The target is a transposase from Corynebacterium, or possibly one domain of it: MSQQRQKYTPEYRREAANLVIESQRPIAHVAKELGVAPSLLGRWVKNERQRLRILRWAKRGGSSCGECSSAS

The starting binder is a 125-residue nanobody: DVQLVESGGGLVNPGGSLRLSCAASGRTISDDIMGWFRQAPGKEREFVVAITGAGTTYDAVSLEGRFTISRDNAKNTVYLQINSLRPEDTAVYYCASAVPTGDDDDDPENDITYWGQGTLVTVSS

Backbone model:
């Protein structure tokens, strides 16, 4: 069975990642508190850092809609 | 010396499609954040789309997915595909590169942004 198939909302993933980013706390500690796998939370943090970098860059280069959609 | 040169702009009919190109020189862009911005007459420049070195793309939600960025690393070029063109899409389109300084991944104020000269897209009304 794969934890990758468990459904987490985009909002939950973002909130969990931001707990790590804003607090500077170790991923393992926050993952334990939330009851999620550390590798899964680590992936959410990586994705959120990249999203935030793009959003800030977009605002520096011009006006923004406040959010970007990801697609690959 | 980094240069970004846009091309492919022109006059198009509403509902049409257009592909813009941005050829980069002086730097290999395969690992850079690349993006497109646009500025309509009398308006602030606005974000359109970006692509990361890993190939993940981000677009402005207000543009409803009509704008797609892609990268051809062999040609050191990024593209902007614009579909279902509307008169409000009339703007100068700018290619941009975000090159991190390496100090802080979380703070884009450390990034250097290189801009192209722009290419004009006019959608007839």
């Amino acid at each position: 069975m794969s934890q990758q198939r468990q459904k987490y909302t985009p909002e939950y993933r973002r909130e969990a990642a931001n707990l790590v980013i804003e607090s500077q706390r170790p991923i393992a500690h926050v993952a334990k508190e939330l009851g999620v796998a550390p590798s899964l939370l680590g992936r959410w943090v990586k994705n959120e850092r990249q999203r935030l970098r793009i959003l800030r860059w977009a605002k520096r280069g011009g006006s923004s809609c406040g959010e970007c959609s990801s697609a690959s | 010396d980094v240069q970004l040169v846009e091309s492919g702009g022109g006059l198009v009919n509403p509902g049409g499609s257009l592909r813009l190109s941005c050829a980069a020189s002086g730097r290999t862009i395969s690992d850079d954040i690349m993006g497109w911005f646009r500025q309509a007459p009398g308006k602030e420049r606005e974000f359109v789309v970006a692509i990361t070195g890993a190939g993940t793309t981000y677009d402005a939600v207000s543009l409803e997915g009509r704008f797609t960025i892609s990268r051809d690393n062999a040609k050191n070029t990024v593209y902007l595909q614009i579909n279902s063109l509307r008169p409000e899409d009339t703007a100068v389109y700018y290619c941009a590169s975000a090159v991190p300084t390496g100090d802080d991944d979380d703070d884009p104020e450390n990034d250097i942004t290189y801009w192209g000269q722009g290419t004009l897209v006019t959608v007839s009304s």

The site is a target helix and the tail that follows it, with both chains numbered sequentially rather than by an antibody scheme. The helix presents Ile54 and Trp57 among Arg51, Arg53, Arg56 and Arg60. The nanobody covers that hydrophobic pair with Ile33, Phe37, Ala50, Tyr58 and Ala98, brings its acidic CDR3 toward the arginines, and pairs its CDR2 backbone with the tail. All structures and outcomes here are computed predictions, untested by experiment. Each mutant is made from the best design so far, the template, and compared with it.

With G35D, predicted affinity falls steeply. The binder's Gly35, in CDR1, only grazes the target's Trp57, and the mutant has no reliable pose. The likely trouble is a charged side chain forced in beside the indole ring, where glycine takes up almost no room.

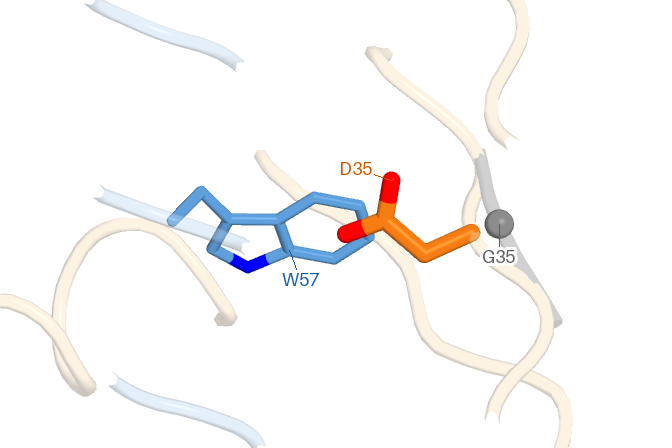
G35D beside the target's Trp57, with the old residue gray, the new side chain orange and target residues blue. Here and below, any dashes link polar atoms that lie close in one sampled model; a bond that most other predictions lack is treated as absent in the text.

Y58H + D106G is expected to hurt. In the template, CDR2's Tyr58 lies against the target's Arg51, Ile54, Cys68 and Ser70, while CDR3's Asp106 makes a backbone hydrogen bond to Arg56. No dependable pose emerges for the mutant. Histidine may cover the patch less well, or glycine may loosen the loop.

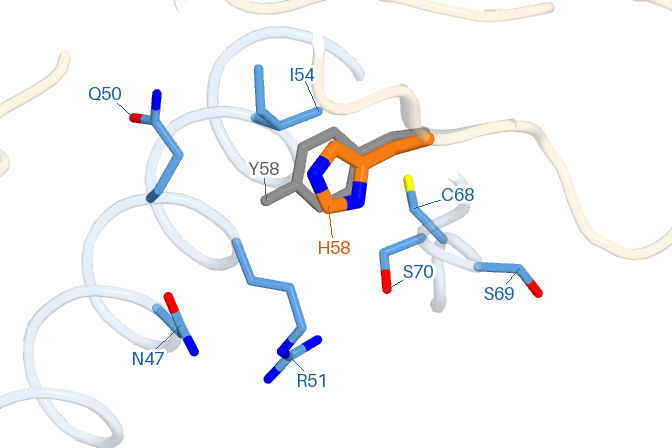
Y58H among target residues including Arg51, Ile54, Cys68 and Ser70.

A50F brings a large drop in predicted affinity. The binder's Ala50, in CDR2, rests its methyl group on the target's Ile54. The mutant cannot be placed confidently, and I suspect a phenyl ring is simply too big for the gap, however suitable its hydrophobicity.

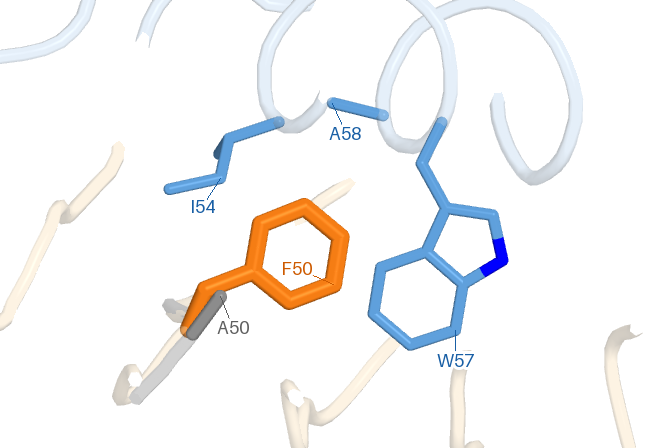
A50F with the target's Ile54, Trp57 and Ala58.

A98M + D106A, both in CDR3, leaves predicted affinity about level. Met98 keeps alanine's contact with the target's Trp57 and also reaches Arg53. Ala106 gives up the backbone hydrogen bond to Arg56 and only brushes Arg53. The gain and loss may cancel, or both may be minor.

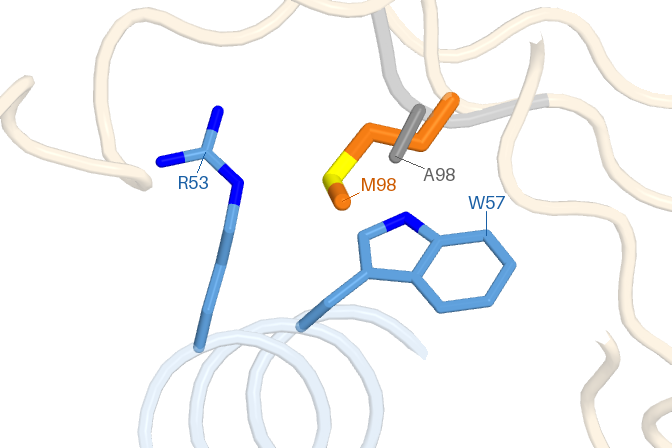
A98M beside the target's Arg53 and Trp57.

T56N + D106M is expected to make little difference. The binder's Thr56 skims the target's tail, and Asn56 is just as loosely engaged, near Asn47 and Ser72. Met106 retains the backbone bond to Arg56, which needs no carboxylate. The binder's Thr57 loses a hydrogen bond to Ala71 at no evident cost.

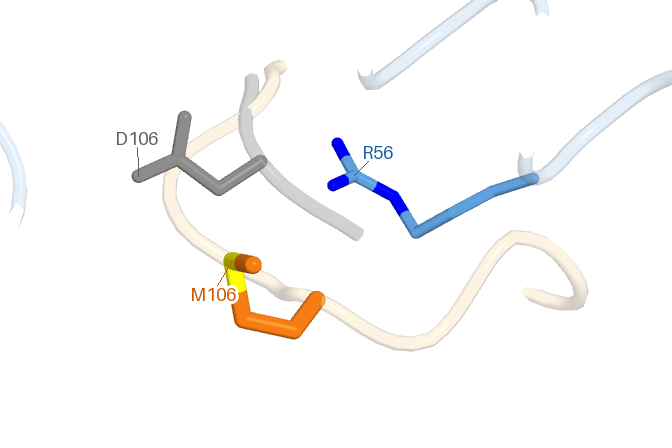
D106M beside the target's Arg56.

Predicted affinity also holds steady with T52I + D105G. In CDR2, Ile52 keeps threonine's contact with the target's Gln50 and extends to Ile54. Gly105 loses the backbone hydrogen bond that aspartate makes to Arg53. Extra hydrophobic contact at this edge yields no net benefit in this pairing.

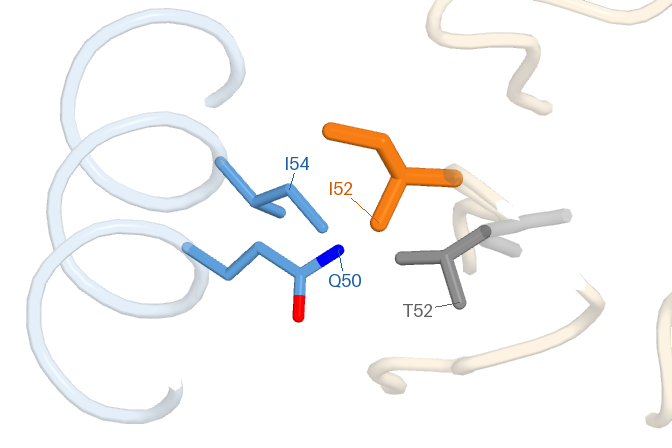
T52I with the target's Gln50 and Ile54.

For Y58W + D107E, predicted affinity falls. The binder's Tyr58 gives way to a larger ring, while Asp107, which scarcely meets the target's Arg53, lengthens but keeps its charge. There is no trustworthy pose to inspect. Tyr58 has much more contact to lose, making it the likelier cause.

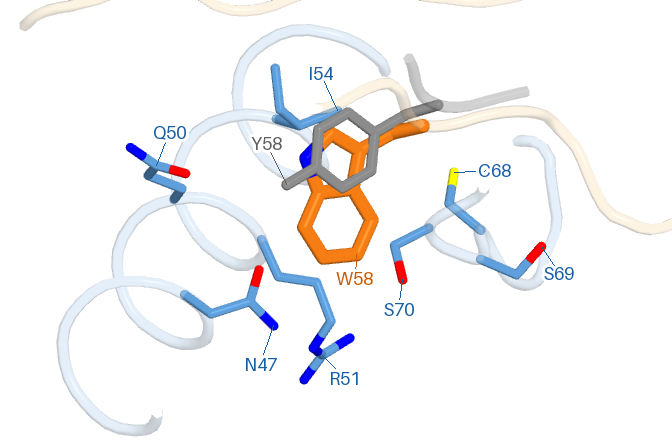
Y58W among target residues including Arg51, Ile54, Cys68 and Ser70.

T52N + E109D is expected neither to help nor to hurt. Asn52 largely withdraws from the target's Gln50. In CDR3, Glu109 is only fleetingly near Arg60, whereas the shorter Asp109 forms salt bridges with Arg56 and Arg60. That looks attractive, but the weaker packing at position 52 could be offsetting it.

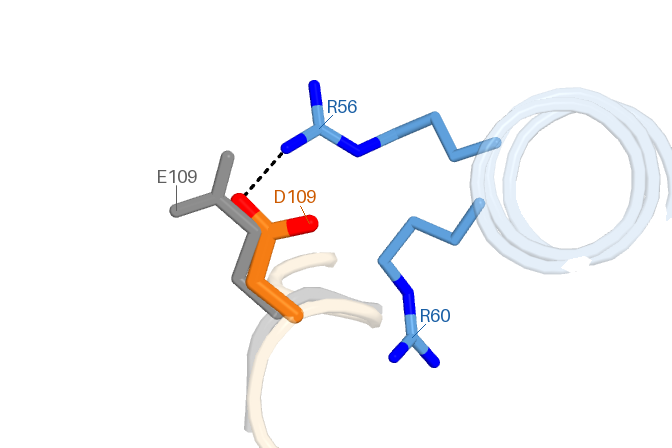
E109D with the target's Arg56 and Arg60.

Y58R + D107S lowers predicted affinity. The mutant has no settled pose, having swapped the tyrosine on the target's Arg51 and Ile54 for a positive charge and removed an acid near Arg53. Both edits could sit poorly with a basic helix. Histidine, tryptophan and arginine at binder position 58 all accompany losses, suggesting that tyrosine fits particularly well, though each comes with a second edit.

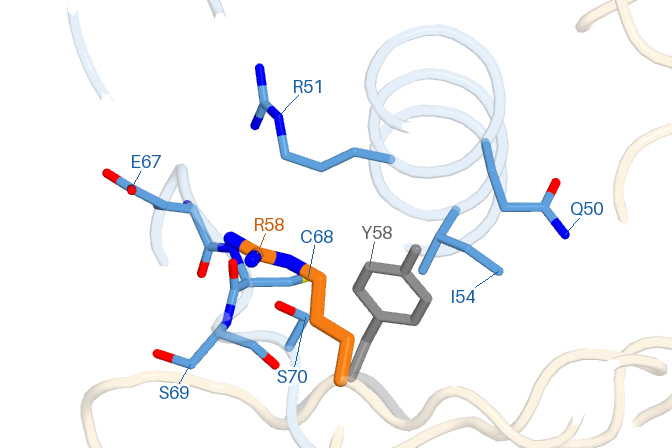
Y58R among target residues including Arg51, Ile54, Glu67 and Cys68.

With D105T + D106N, predicted affinity hardly moves. Thr105 preserves the backbone bond to the target's Arg53, Asn106 loses the one to Arg56, and the framework's Val61 picks up Ser69. Neither acid seems essential in this template, consistent with their bonding through the main chain.

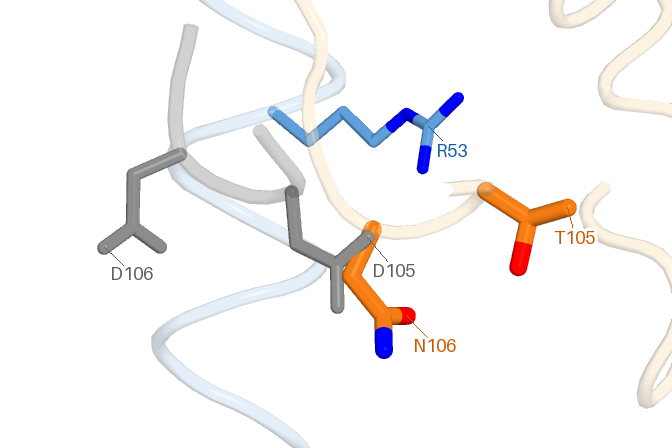
D105T + D106N near the target's Arg53.

E109D alone leaves predicted affinity essentially unchanged. Asp109 again turns a glancing approach to the target's Arg60 into a salt bridge, this time with Thr52 intact. Exposed ion pairs often gain little over their interactions with water, which may be the case here.

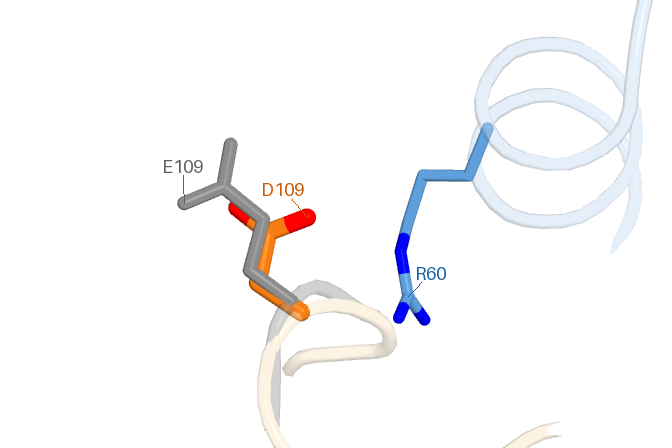
E109D beside the target's Arg60.

D105R + D107E is expected to hurt. The template has Asp105 bonded through its backbone to the target's Arg53 and Asp107 just within reach of it; the mutant's pose is uncertain. Since glycine and threonine are tolerated at 105, repulsion from the new arginine is plausible. Glu107 also appears in an earlier losing mutant, however, and cannot be cleared.

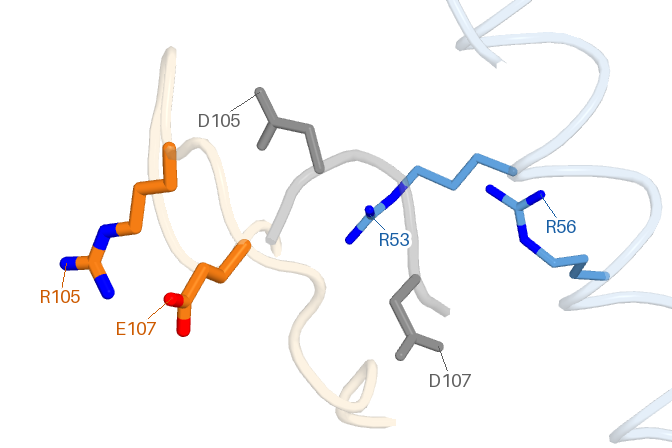
D105R + D107E near the target's Arg53 and Arg56.

With I33V, predicted affinity rises, and this mutant becomes the template. In CDR1, Ile33 lies on the target's Arg53, Ile54 and Trp57; valine, one carbon smaller, keeps the latter two and exchanges Arg53 for Gln50. The binder's Asp31 gains a salt bridge to Lys46 and a backbone bond to Gln50, and Phe47 reaches Ile54. Meanwhile Phe37 leaves Ala58, and hydrogen bonds from Arg45 to Gly61 and Thr57 to Ala71 disappear. Such widespread change suggests that the smaller side chain lets the nanobody reseat on the helix.

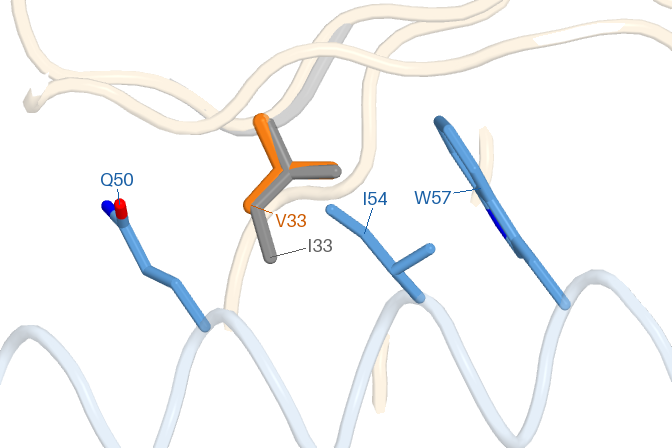
I33V with the target's Gln50, Ile54 and Trp57.

P100V + I112V is expected to help, and both CDR3 edits are carried forward. Pro100 makes only marginal contact with the target's Arg53, but Val100 nestles against Arg49, Gln50 and Arg53, with a backbone hydrogen bond to Gln50. Val112 settles on Trp57, where isoleucine has no lasting contact. Around them, the binder's Gly102 bonds to Arg49, Ala98 meets Arg53, and Asp106 replaces Asp111 in a salt bridge to Arg53, while Ala96 leaves Trp57 and Pro108 leaves Arg56. Removing proline frees a backbone amide and may let the loop follow the helix, but the credit belongs to the pair.

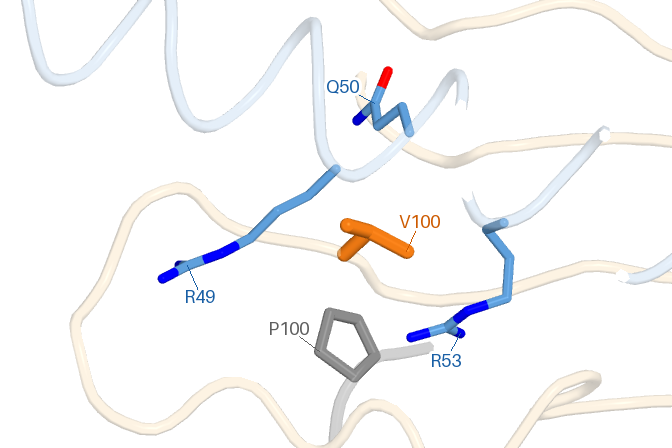
P100V with the target's Arg49, Gln50 and Arg53.

Predicted affinity falls sharply with G53L + T101L. In CDR2, Leu53 keeps glycine's backbone bond to the target's Gln50 and adds side-chain contact, while Leu101 loses threonine's faint contact with Lys46 and Arg49. The binder's Asp31 loses its hold on both Lys46 and Gln50, and Val61 leaves Cys65. Added bulk may displace CDR1, and new contacts from Phe37, Ala96 and Val99 apparently do not compensate.

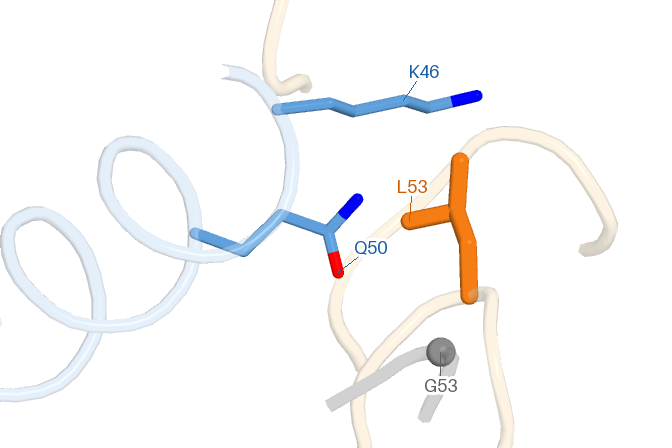
G53L with the target's Lys46 and Gln50.

G55A + D59R, both in CDR2, has no clear effect on predicted affinity. Ala55 retains the backbone bond to the target's Ser70. Arg59 keeps the main-chain pairing with Gly66, this position's partner in the current template, and adds contact with Cys68. Backbone pairing can survive a charge reversal, which probably explains the tolerance.

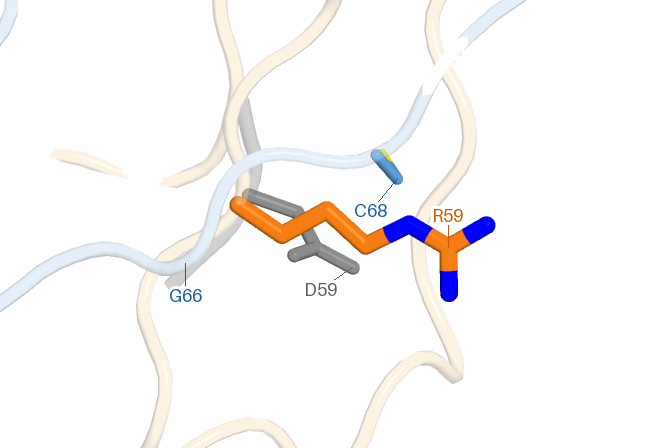
D59R with the target's Gly66 and Cys68.

G35E is expected to hurt badly. The binder's Gly35 still sits at the fringe of the target's Trp57, and glutamate, like aspartate, leaves no convincing pose. Both acids fare poorly as single edits, though they cannot tell us whether size or charge is responsible.

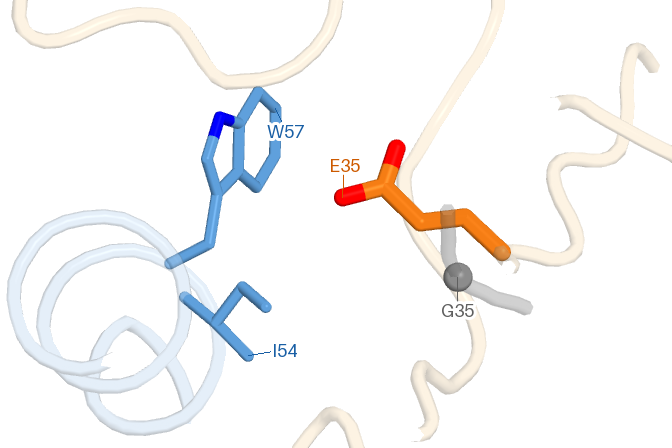
G35E beside the target's Ile54 and Trp57.

G102D + T113D raises predicted affinity and gives a new template. In CDR3, Asp102 keeps glycine's backbone bond to the target's Arg49 and adds packing against Ile27, Gly42, Val45 and Lys46. Nearby positive residues may suit the acid, although it forms no salt bridge. Position 113 has no stable target contact before or after. The binder's Tyr58 gains Gly66, while Ala98 and Asp106 lose their packing and salt bridge, respectively, with Arg53. Asp102 is the more obvious contributor, but Asp113 could help through overall charge.

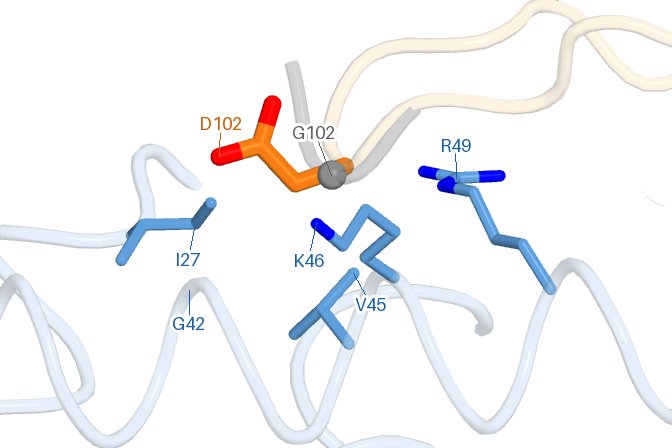
G102D with the target's Ile27, Gly42, Val45, Lys46 and Arg49.

A50V + D102Y causes a large fall in predicted affinity. Val50 touches the target's Ile54 and Trp57, as alanine does in the template. Tyr102 keeps most of aspartate's contacts but loses Gly42 and the charge. The binder's Val33 and Phe47 come off Ile54 and Thr56 leaves Glu67, while Thr52, Ala96 and Ala98 gain contacts. Crowding at position 50 would agree with A50F, though the tyrosine may share the blame.

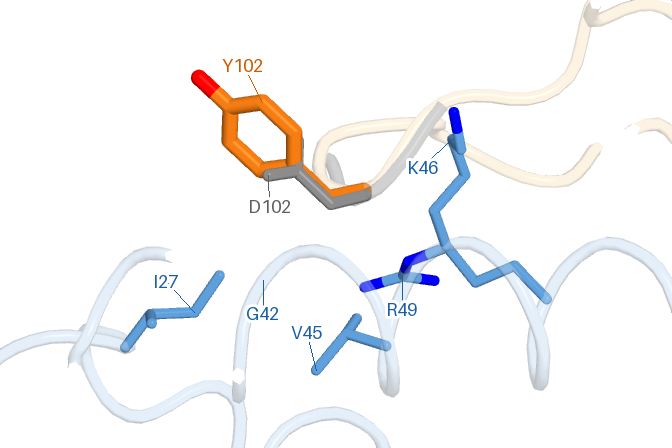
D102Y with the target's Ile27, Gly42, Val45, Lys46 and Arg49.

The best design overall carries I33V + P100V + G102D + I112V + T113D: DVQLVESGGGLVNPGGSLRLSCAASGRTISDDVMGWFRQAPGKEREFVVAITGAGTTYDAVSLEGRFTISRDNAKNTVYLQINSLRPEDTAVYYCASAVVTDDDDDDPENDVDYWGQGTLVTVSS

Its predicted affinity is far above that of the starting nanobody, with moderate confidence in the modelled interface.

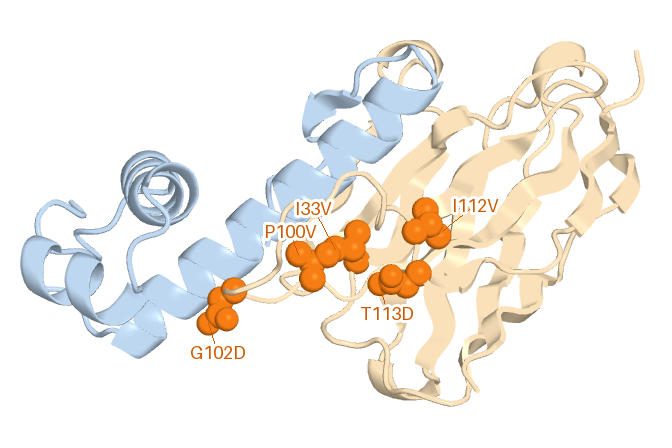
The final complex, with the target pale blue, the binder pale orange and side chains that differ from the start as orange spheres.

The predictions favor compact hydrophobic residues around the target's Ile54 and Trp57: Val33, Ala50 and Val112, flanked by the framework's Phe37 and Phe47 and by Tyr58 across Arg51 and Ile54. Along the helix, they favor Val100 against Arg49, Gln50 and Arg53, and Asp102 reaching Ile27, Val45 and Lys46. Of the retained edits, only I33V is supported in isolation. Binder acids meet the basic rim, with Asp31 at Lys46, Asp104 at Arg53, and Asp111 at Arg56 and Arg60, although an extra salt bridge at 109 brings no predicted gain. Binder residues 57, 59 and 61 hold the target's tail largely through the backbone.

The models disfavor acids in place of Gly35 and bulk in place of Ala50. On the less certain evidence of paired edits, they also argue against replacing Tyr58, putting leucines at 53 and 101, tyrosine at 102 or arginine at 105, and altering Asp107.